A Nanobody Against a DUF559 Domain Protein: Reading an Interface One Replacement at a Time

The target is a DUF559 domain-containing protein from the bacterium Caulobacter sp. NIBR1757; the name marks a family defined by sequence, not by a known function. The chain shown may be only one domain of it.

Target sequence: MSPPEVLLWSRLKRLRAQGFHFRRQTPFRGYYLDFVCFSRRLVVEVDGGQHAEDEAARHDAVRDAVLRREGFQVLRFWAGTVMGQPSEVMDAIADALARRPALRAPP

The site combines strand and helix. Strand residues Gln73 to Trp78 offer a largely hydrophobic face, with Asp47 on another strand beside it. Around them lie helical residues, among them His51, Ala52, Asp54, Arg68, Thr81, Glu88 and Arg99, so greasy surface sits close to charges of both signs.

The binder is a nanobody, a single antibody domain that reaches its target mainly through three loops, CDR1, CDR2 and CDR3. Residues are numbered sequentially along each chain, not by an antibody scheme.

Starting binder sequence: QVQLVETGGGLVQPGGSLRLSCTASGFTFRVVYMTWYRQAPGKQRELVAVINSDGSRTNYTDSVRGRFTISRDNTKNMVYLQMNSLKPEDTAVYYCNVDSYDSWGQGTQVTVSS

Predicted starting complex, target first:
């Protein structure tokens, strides 16, 4: 994992105490997700700036469309913001978790 | 509650310019990517421009590259689209979008007369 992903993971693990279980580097529908909370169908992606580039933007759009069809929300944060303002990134993640319904428990 | 309000649309002659504004509230604006989309009558909504959280990275669909500029002001929670050298093909409703929340404004009409 990159430094911003390590930082974010250390913060996301603490959400387990509140009932939010994130997985990292998780295969799903032919993609690898940086972080995912399945019970809230929330994906968190750390982007090194590639999302604003032509080829990476097209790939991300296709991937995000697949995830959204499955009912997932995708939060994408630029790596510079994760490193520079991690508390605000965590606030955005917590806010998204609070807004999303708890969908069926896993089997 | 996430809210996005677009302003700045209007009627303009070919070759003219407009600046669209979007005011955002209800989320941590300065940590998210922001996008502009447009939808012409009878067509699917298409991406126009994207900007990262601090404005250091931008991209555009090919048909507007070199003519449109996306920017943002994180102190005012605003994103802008400067549209220059407008063409009749740019006629559409323009929407501000925060992709991470799949949230849209009501849109603002841009009409470029031929």
């Amino acid at each position: 994992m990159s430094p911003p992903e390590v930082l974010l993971w250390s913060r996301l693990k603490r959400l387990r105490a509140q009932g939010f279980h994130f997985r990292r580097q998780t295969p799903f529908r032919g993609y690898y997700l940086d972080f995912v909370c399945f019970s809230r169908r929330l994906v968190v992606e750390v982007d090194g700036g590639q999302h604003a580039e032509d080829e990476a933007a097209r790939h991300d759009a296709v991937r995000d469309a697949v995830l959204r069809r499955e009912g997932f929300q995708v939060l994408r944060f630029w790596a510079g913001t994760v490193m520079g303002q991690p508390s605000e990134v965590m606030d955005a993640i917590a806010d998204a978790l609070a807004r999303r319904p708890a969908l069926r428990a896993p089997p | 509650q996430v809210q996005l309000v677009e302003t700045g649309g209007g009627l303009v002659q070919p070759g003219g310019s407009l600046r669209l504004s979007c005011t955002a509230s209800g989320f941590t604006f300065r940590v998210v990517y922001m996008t502009w989309y447009r939808q012409a009558p009878g067509k699917q909504r298409e991406l126009v421009a994207v900007i990262n959280s601090d404005g250091s990275r931008t991209n555009y669909t090919d048909s507007v590259r070199g003519r449109f500029t996306i920017s943002r002001d994180n102190t005012k929670n605003m994103v802008y689209l400067q549209m220059n050298s407008l063409k009749p093909e740019d006629t559409a409703v323009y929407y501000c979008n925060v992709d991470s929340y799949d949230s849209w404004g009501q849109g603002t009409q841009v009409t470029v007369s031929s």

In the starting model, the binder's Tyr33 (CDR1) hydrogen-bonded to target Asp47 and packed against His51, Arg76 and Trp78. Arg30 (CDR1) paired with Glu88, Ser53 (CDR2) hydrogen-bonded to Thr81, and Ser100 (CDR3) lay along the strand at Gln73 to Arg76. Structures and binding changes alike are a computational model's predictions; none was observed in an experiment. Each candidate below was compared with the working design, the best predicted binder up to that point.

1. The first candidate carried S56G, in CDR2. Ser56 had only grazed target Trp78. Variant S56G, scored against the target: a predicted loss in affinity. The working design stayed as it was. Gly56 had no lasting contact, and the neighbors shifted: Tyr33 gained Phe77 but lost His51, while Asn59 lost its hydrogen bond to the backbone of Ala52 and its packing there. Glycine probably made the loop more flexible, loosening residues beyond the replaced one.

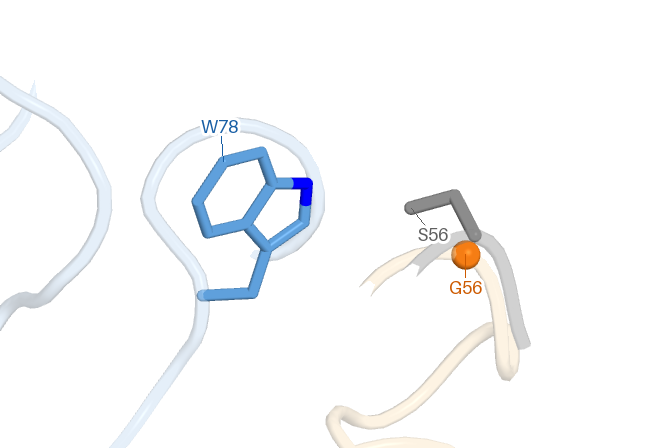
Close-up of S56G with target residue Trp78 drawn; the old side chain is gray, the new one orange and the target blue. The close-ups each come from a single predicted structure, whose polar contacts are dashed; the text follows the consensus of the predictions, so the two can differ.

2. The replacement was D99P, in CDR3. Asp99 made a backbone hydrogen bond to target Arg68, but its side chain lay near Asp64, which is also negative. What was modeled in this case was D99P, and it appeared to enhance predicted binding to the target. D99P was carried into the working design. Pro99 kept the backbone hydrogen bond to Arg68, although Asn59 lost its hydrogen bond to Asp54. The likely reason is relief of the repulsion between two acids.

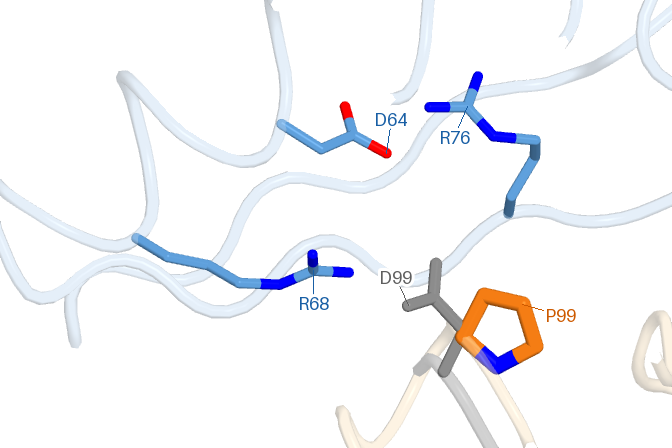
Close-up of D99P with target residues Asp64, Arg68 and Arg76 drawn.

3. The replacement was T28P, in CDR1, where Thr28 had no lasting contact with the target. Now, when it came to T28P, predicted binding to the target got better. The working design took up this replacement too. Pro28 packed against Ala92 on a target helix. A small nonpolar side chain meeting another is a plausible source of the gain.

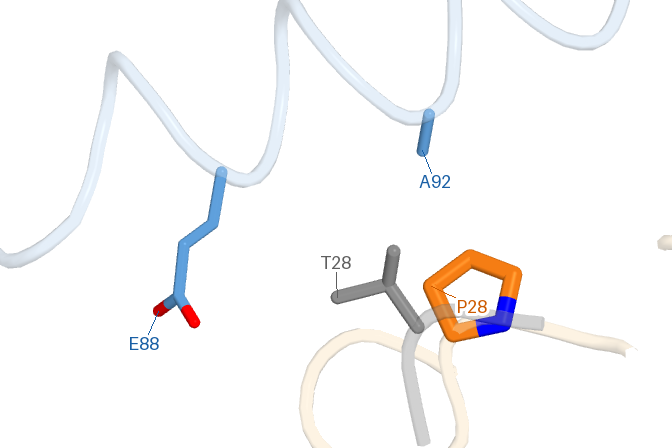
Close-up of T28P with target residues Glu88 and Ala92 drawn.

4. The replacement was D54N, in CDR2. Asp54 of the binder packed against target Trp78. A change was made to the binder: D54N. The predicted outcome for binding was no real change, and the working design kept Asp54. Asn54 packed against Trp78 just as the acid had. The two side chains are nearly the same size, and the negative charge seemingly mattered little here.

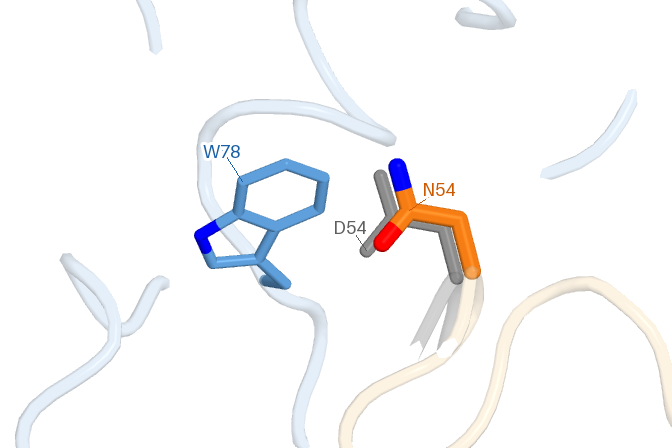
Close-up of D54N with target residue Trp78 drawn.

5. The replacement was S53Y, in CDR2. Ser53 was hydrogen-bonded to target Thr81. Following S53Y, this binder was predicted to bind the target much less tightly. The working design was retained. The model could not place Tyr53 with confidence, so its contacts cannot be read. Tyrosine is far bulkier than serine, and crowding is a reasonable suspicion.

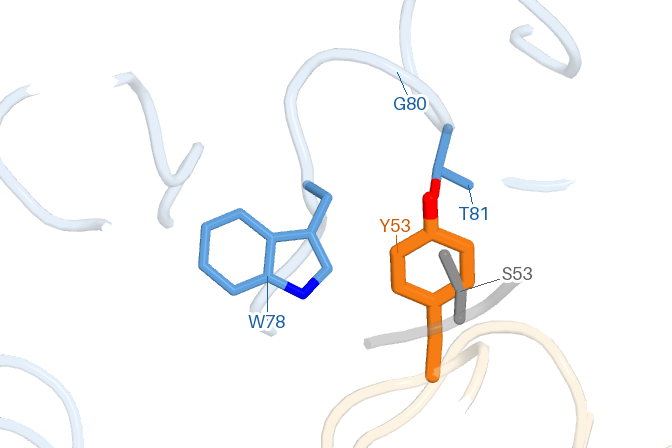
Close-up of S53Y with target residues Trp78, Gly80 and Thr81 drawn.

6. Three replacements came together: V32F in CDR1, D54N in CDR2 and Y101W in CDR3. Val32 had no lasting contact, Asp54 packed against Trp78, and Tyr101 packed against Leu75. Variant V32F/D54N/Y101W, scored against the target: a predicted gain in affinity. All three entered the working design. Phe32 now packed against Leu75, Phe77 and Ala92, and Trp101 against Ala96 and Arg99, while Asn54 stayed on Trp78. Gly26 regained a backbone hydrogen bond to Arg99, and Tyr33 lost its packing on Arg76. Since D54N alone had made no real difference, the larger aromatic side chains are the likelier source, but their shares cannot be separated.

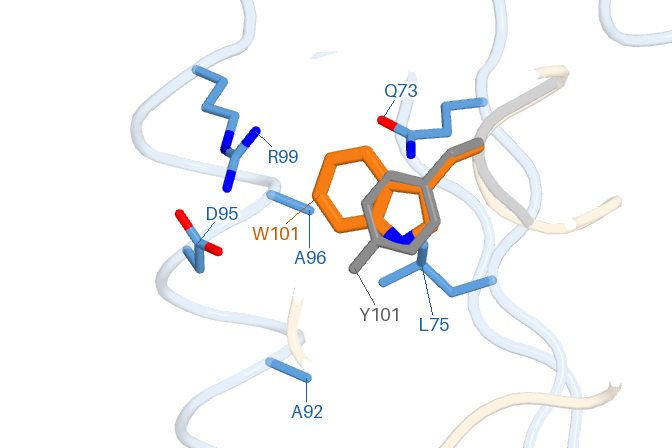
Close-up of Y101W with target residues Gln73, Leu75, Ala92, Asp95, Ala96 and Arg99 drawn.

7. The replacement was R30S, in CDR1. Arg30 packed against target Glu88 and formed a salt bridge with it. What was modeled in this case was R30S, and it appeared to leave predicted binding to the target essentially unaffected. The working design kept Arg30. Ser30 made no lasting contact, so an entire salt bridge vanished at little predicted cost. Perhaps the pairing gained little overall because both charges must give up water to meet.

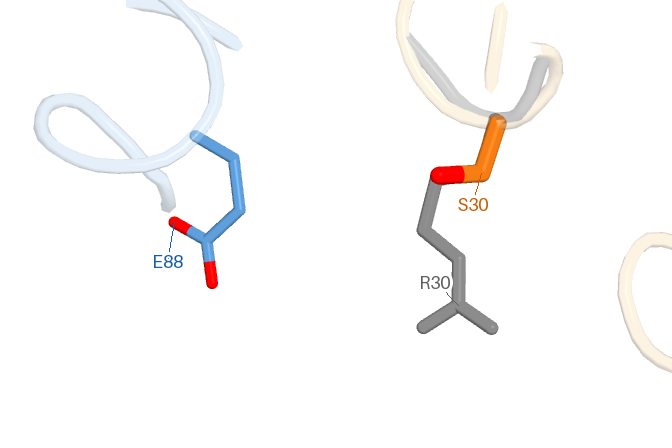
Close-up of R30S with target residue Glu88 drawn.

8. The replacement was F27D, at the start of CDR1. Phe27 had only brushed target Arg99. Now, when it came to F27D, predicted binding to the target got much worse. The working design was left alone. Asp27 did form a salt bridge with Arg99, but it also sat near the like-charged Asp95. Gly26 lost its backbone hydrogen bond to Arg99, and Phe32 lost its packing on Leu75 and Ala92. An acid is a poor stand-in for a large aromatic residue, which probably helped to hold this loop in shape.

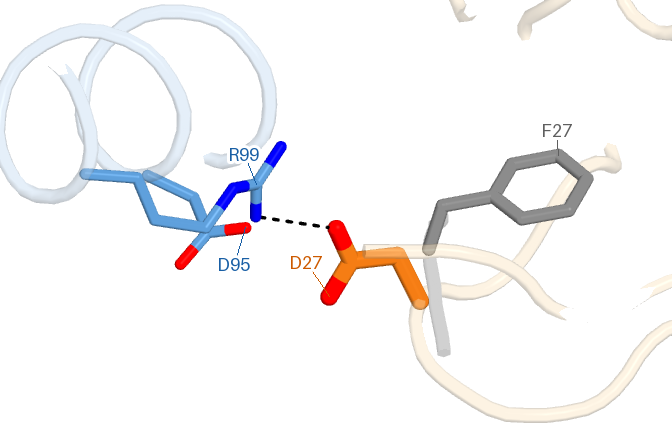
Close-up of F27D with target residues Asp95 and Arg99 drawn.

9. The replacement was V50L, in CDR2. Val50 packed against target Ala52. A change was made to the binder: V50L. The predicted outcome for binding was no real change, and Val50 remained in the working design. Leu50 reached His51 as well as Ala52, while Tyr33 lost its packing on Asp47. The longer nonpolar side chain may have gained about as much as its neighbor gave up.

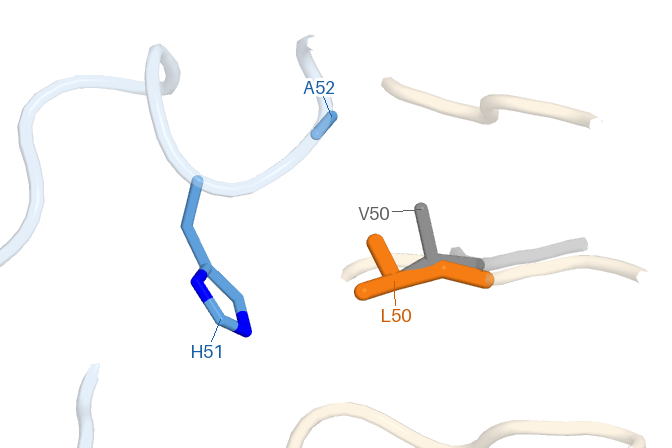
Close-up of V50L with target residues His51 and Ala52 drawn.

10. The replacement was G26M, just before Phe27 in CDR1. Gly26 met the target through a backbone hydrogen bond to Arg99. Following G26M, this binder was predicted to bind the target about as tightly as the working design, which was not altered. Met26 kept the same backbone bond, and Tyr33 again packed against Arg76. The methionine side chain itself found nothing to touch, which fits the flat result.

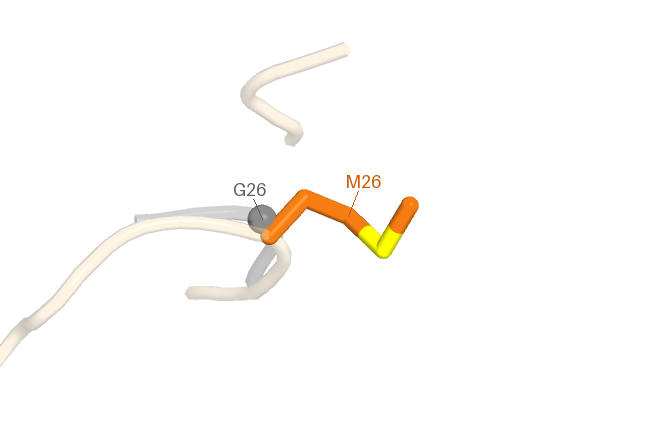
Close-up of G26M, with no target residue near enough to be drawn.

11. Three replacements were combined: F32I and Y33H in CDR1, and S56M in CDR2. Phe32 packed against Leu75, Phe77 and Ala92; Tyr33 hydrogen-bonded to Asp47 and packed against Asp47, His51 and Trp78; Ser56 skimmed Trp78. Variant F32I/Y33H/S56M, scored against the target: a large predicted loss in affinity. The working design stood. Ile32 did little more than graze Phe77, His33 packed only against Arg76, and Met56 had no lasting contact. Trp101 moved from Ala96 and Arg99 to Leu75, and Gly26 lost its bond to Arg99. Lost aromatic surface is a likely contributor, though the three effects cannot be told apart.

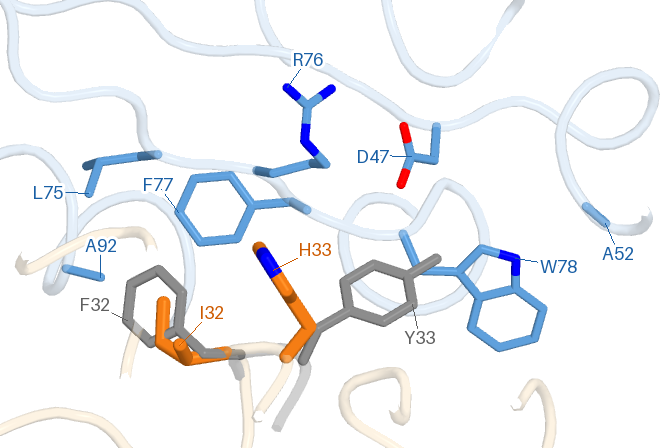
Close-up of Y33H and F32I with target residues Asp47, Ala52, Leu75, Arg76, Phe77, Trp78 and Ala92 drawn.

12. Another three were combined: V31H in CDR1, and W101L and D102Q in CDR3. Val31 packed against Phe77, Thr81 and Glu88; Trp101 against Ala96 and Arg99; Asp102 packed against Arg68 and formed a salt bridge with it. What was modeled in this case was V31H/W101L/D102Q, and it appeared to impair predicted binding to the target severely. None was adopted. The model gave no trustworthy placement for any of the three new side chains, so the contacts cannot explain the loss or say which replacement drove it.

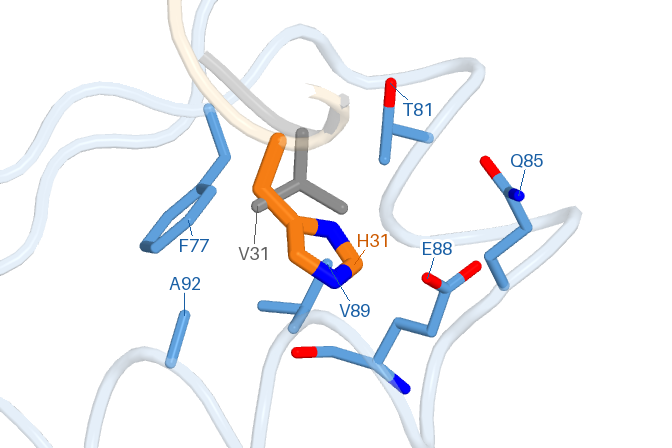
Close-up of V31H, laid onto the earlier design's pose, with target residues Phe77, Thr81, Gln85, Glu88, Val89 and Ala92 drawn.

13. The replacement was D102W, in CDR3, where Asp102 packed against target Arg68 and formed a salt bridge with it. Now, when it came to D102W, predicted binding to the target stayed about where it was. The working design kept Asp102. Trp102 could not form the salt bridge but still packed against Arg68. A broad aromatic surface against arginine may have made up for the missing charge pair.

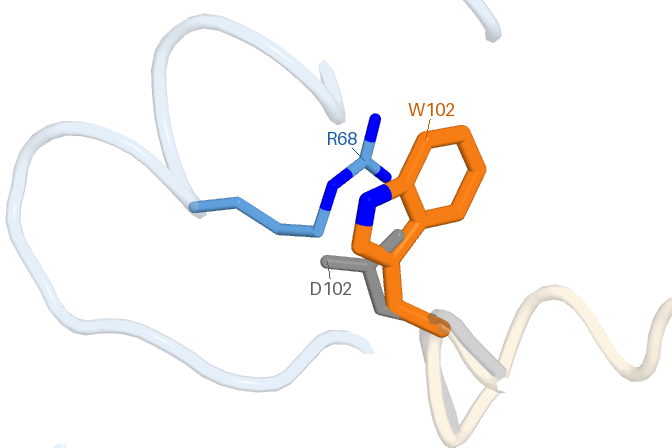
Close-up of D102W with target residue Arg68 drawn.

14. The replacement was S100T, in CDR3. Ser100 made a backbone hydrogen bond to Gln73, packed against Leu75, and used its side chain to hydrogen-bond to the backbone of Arg76. A change was made to the binder: S100T. The predicted outcome for binding was a steep decline, and Ser100 was kept. Thr100 retained the Gln73 backbone bond and the packing on Leu75, and its side chain now bonded to Gln73 and to the backbone of Val74 instead of Arg76. Asp102 lost its salt bridge with Arg68. These contacts do not account for so large a loss; one possibility is that threonine's extra methyl group fits poorly.

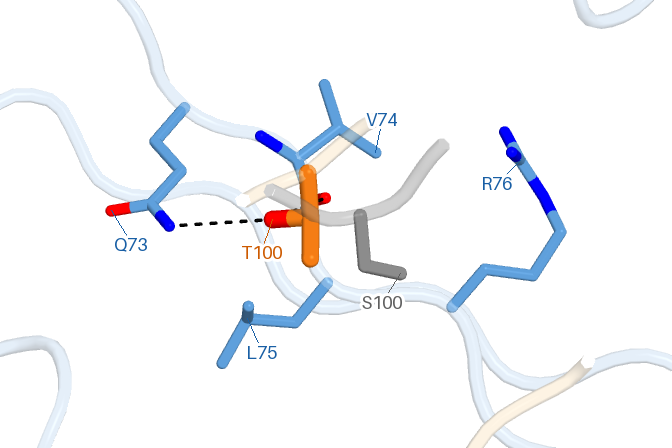
Close-up of S100T with target residues Gln73, Val74, Leu75 and Arg76 drawn.

15. Three replacements came together: S53G in CDR2, and P99K and W101Y in CDR3. Ser53 hydrogen-bonded to Thr81, Pro99 lightly touched Arg68 and Val74, and Trp101 packed against Ala96 and Arg99. Following S53G/P99K/W101Y, this binder was predicted to bind the target much less tightly. The working design was unchanged. Gly53 had no lasting contact, Lys99 made a backbone hydrogen bond to Arg68, and Tyr101 only skirted Gln73 and Asp95. Arg57 gained packing on Trp78. The lost hydrogen bond and the smaller aromatic residue may both have contributed, but the blame cannot be divided.

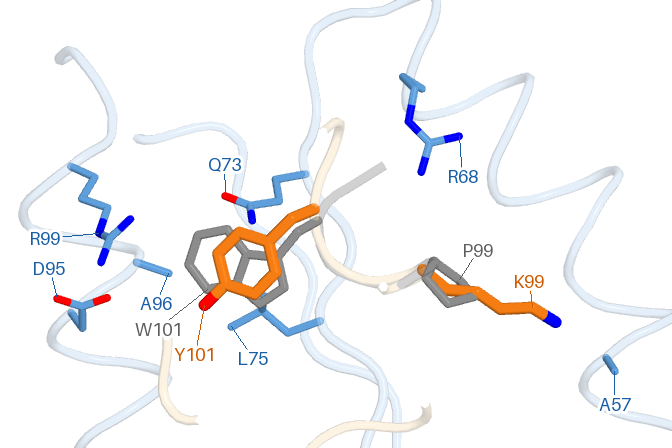
Close-up of W101Y and P99K with target residues Ala57, Arg68, Gln73, Leu75, Asp95, Ala96 and Arg99 drawn.

16. The replacement was F27Y, in CDR1, where Phe27 brushed against target Arg99. Variant F27Y, scored against the target: no real change in predicted affinity. Phe27 stayed in the working design. Tyr27 brushed Arg99 in the same slight way. Tyrosine keeps the aromatic ring, which is probably what this position needs.

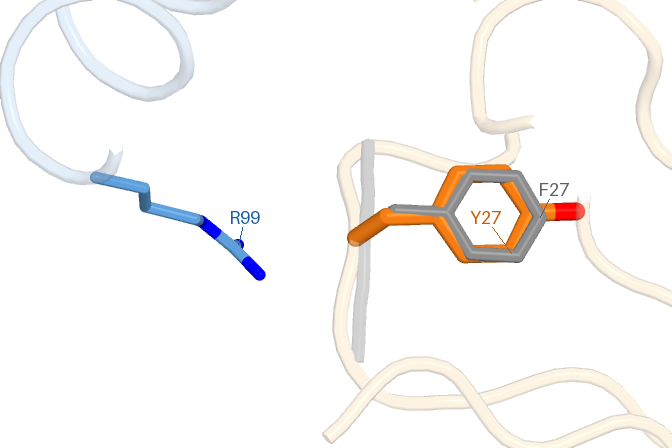
Close-up of F27Y with target residue Arg99 drawn.

17. The replacement was S53H, in CDR2, where Ser53 hydrogen-bonded to target Thr81. What was modeled in this case was S53H, and it appeared to impair predicted binding to the target severely. Ser53 was retained. His53 hydrogen-bonded to both Thr81 and Gln85 and packed against Thr81, yet Tyr33 lost its hydrogen bond to Asp47 and its packing there, gaining only Arg76. The bulkier side chain probably displaced its surroundings, costing more than its own contacts returned.

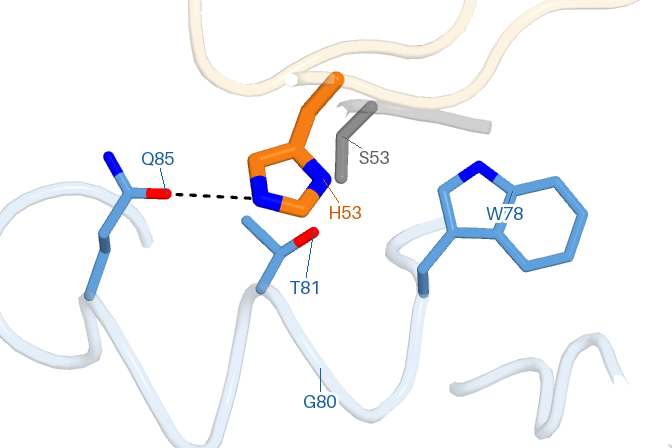
Close-up of S53H with target residues Trp78, Gly80, Thr81 and Gln85 drawn.

18. The replacement was R57L, in CDR2. Arg57 made only glancing contact with target Gly49 and Ala52. Now, when it came to R57L, predicted binding to the target stayed about where it was. The working design kept Arg57. Leu57 packed against Gly49 and Trp78. That added nonpolar contact brought no predicted benefit, perhaps because it lies at the margin of the interface.

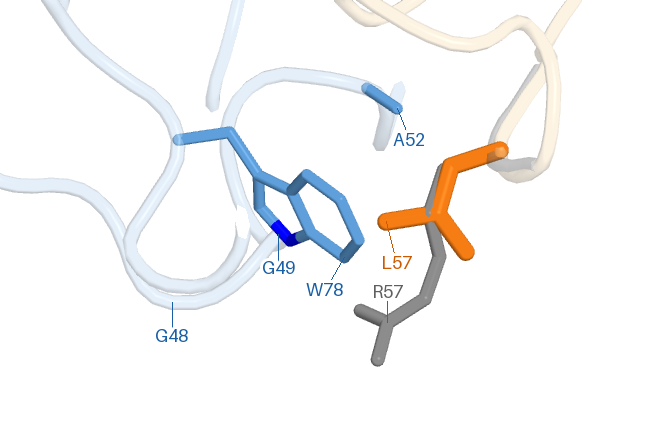
Close-up of R57L with target residues Gly48, Gly49, Ala52 and Trp78 drawn.

19. The replacement was N59H, at the end of CDR2. Asn59 hydrogen-bonded to the backbone of Ala52 and packed against Ala52, Glu53 and Asp54. A change was made to the binder: N59H. The predicted outcome for binding was no real change, and Asn59 was kept. His59 still packed against Glu53 and Asp54 but lost both contacts with Ala52, while Tyr33 gained packing on Arg76. Histidine, also polar, seems to have been an adequate substitute.

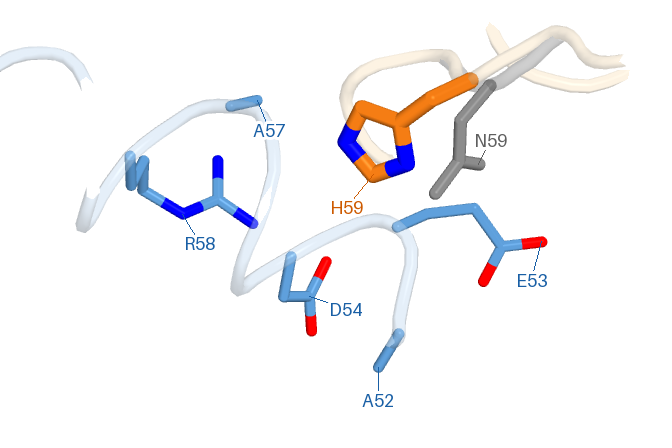
Close-up of N59H with target residues Ala52, Glu53, Asp54, Ala57 and Arg58 drawn.

The best design overall was therefore the working design left by candidate 6, which carries T28P, V32F, D54N, D99P and Y101W. Its predicted improvement over the starting binder was large, and its modeled interface was confident.

Final binder sequence: QVQLVETGGGLVQPGGSLRLSCTASGFPFRVFYMTWYRQAPGKQRELVAVINSNGSRTNYTDSVRGRFTISRDNTKNMVYLQMNSLKPEDTAVYYCNVPSWDSWGQGTQVTVSS

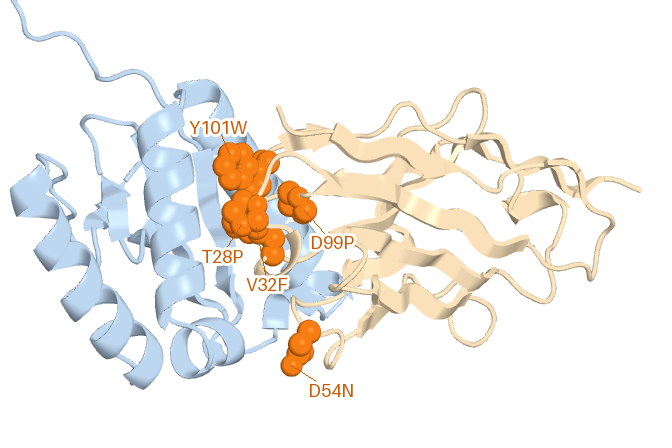
The whole final complex, with the target pale blue, the binder pale orange and the side chains that differ from the start shown as orange spheres.

What this target wants from a binder, as far as the predictions favor anything, is nonpolar and aromatic surface over Leu75, Phe77 and the neighboring helix at Ala92 and Ala96, framed by small, well-fitted polar residues. Phenylalanine at 32 and tryptophan at 101 supply the first, and proline at 28 adds to it. The gain at 32 and 101 came as a package, and smaller residues there appeared only in combinations that did badly, so their separate worth is unsettled. Position 27 favors an aromatic ring, since tyrosine served as well as phenylalanine and aspartate did not.

Serine is the predicted choice at 53 and 100. At 53, both tyrosine and histidine were costly, even though histidine formed hydrogen bonds of its own; at 100, one extra methyl group was enough to do harm. Serine at 56 is favored over glycine. Tyrosine at 33 has rich contacts with Asp47, His51 and Trp78 and is worth keeping, although its only replacement was tested alongside others.

Other positions look forgiving: 26, 30, 50, 54, 57, 59 and 102 each accepted the single replacement tried without a real predicted change. The salt bridges from Arg30 to Glu88 and from Asp102 to Arg68 therefore seem less valuable than they look.

The things to avoid are acids facing the target's own acids, as at 99 near Asp64 and at 27 near Asp95, and bulk where a small serine already fits. A new contact is not a gain in itself: its value depends on what the neighboring residues lose to make room for it.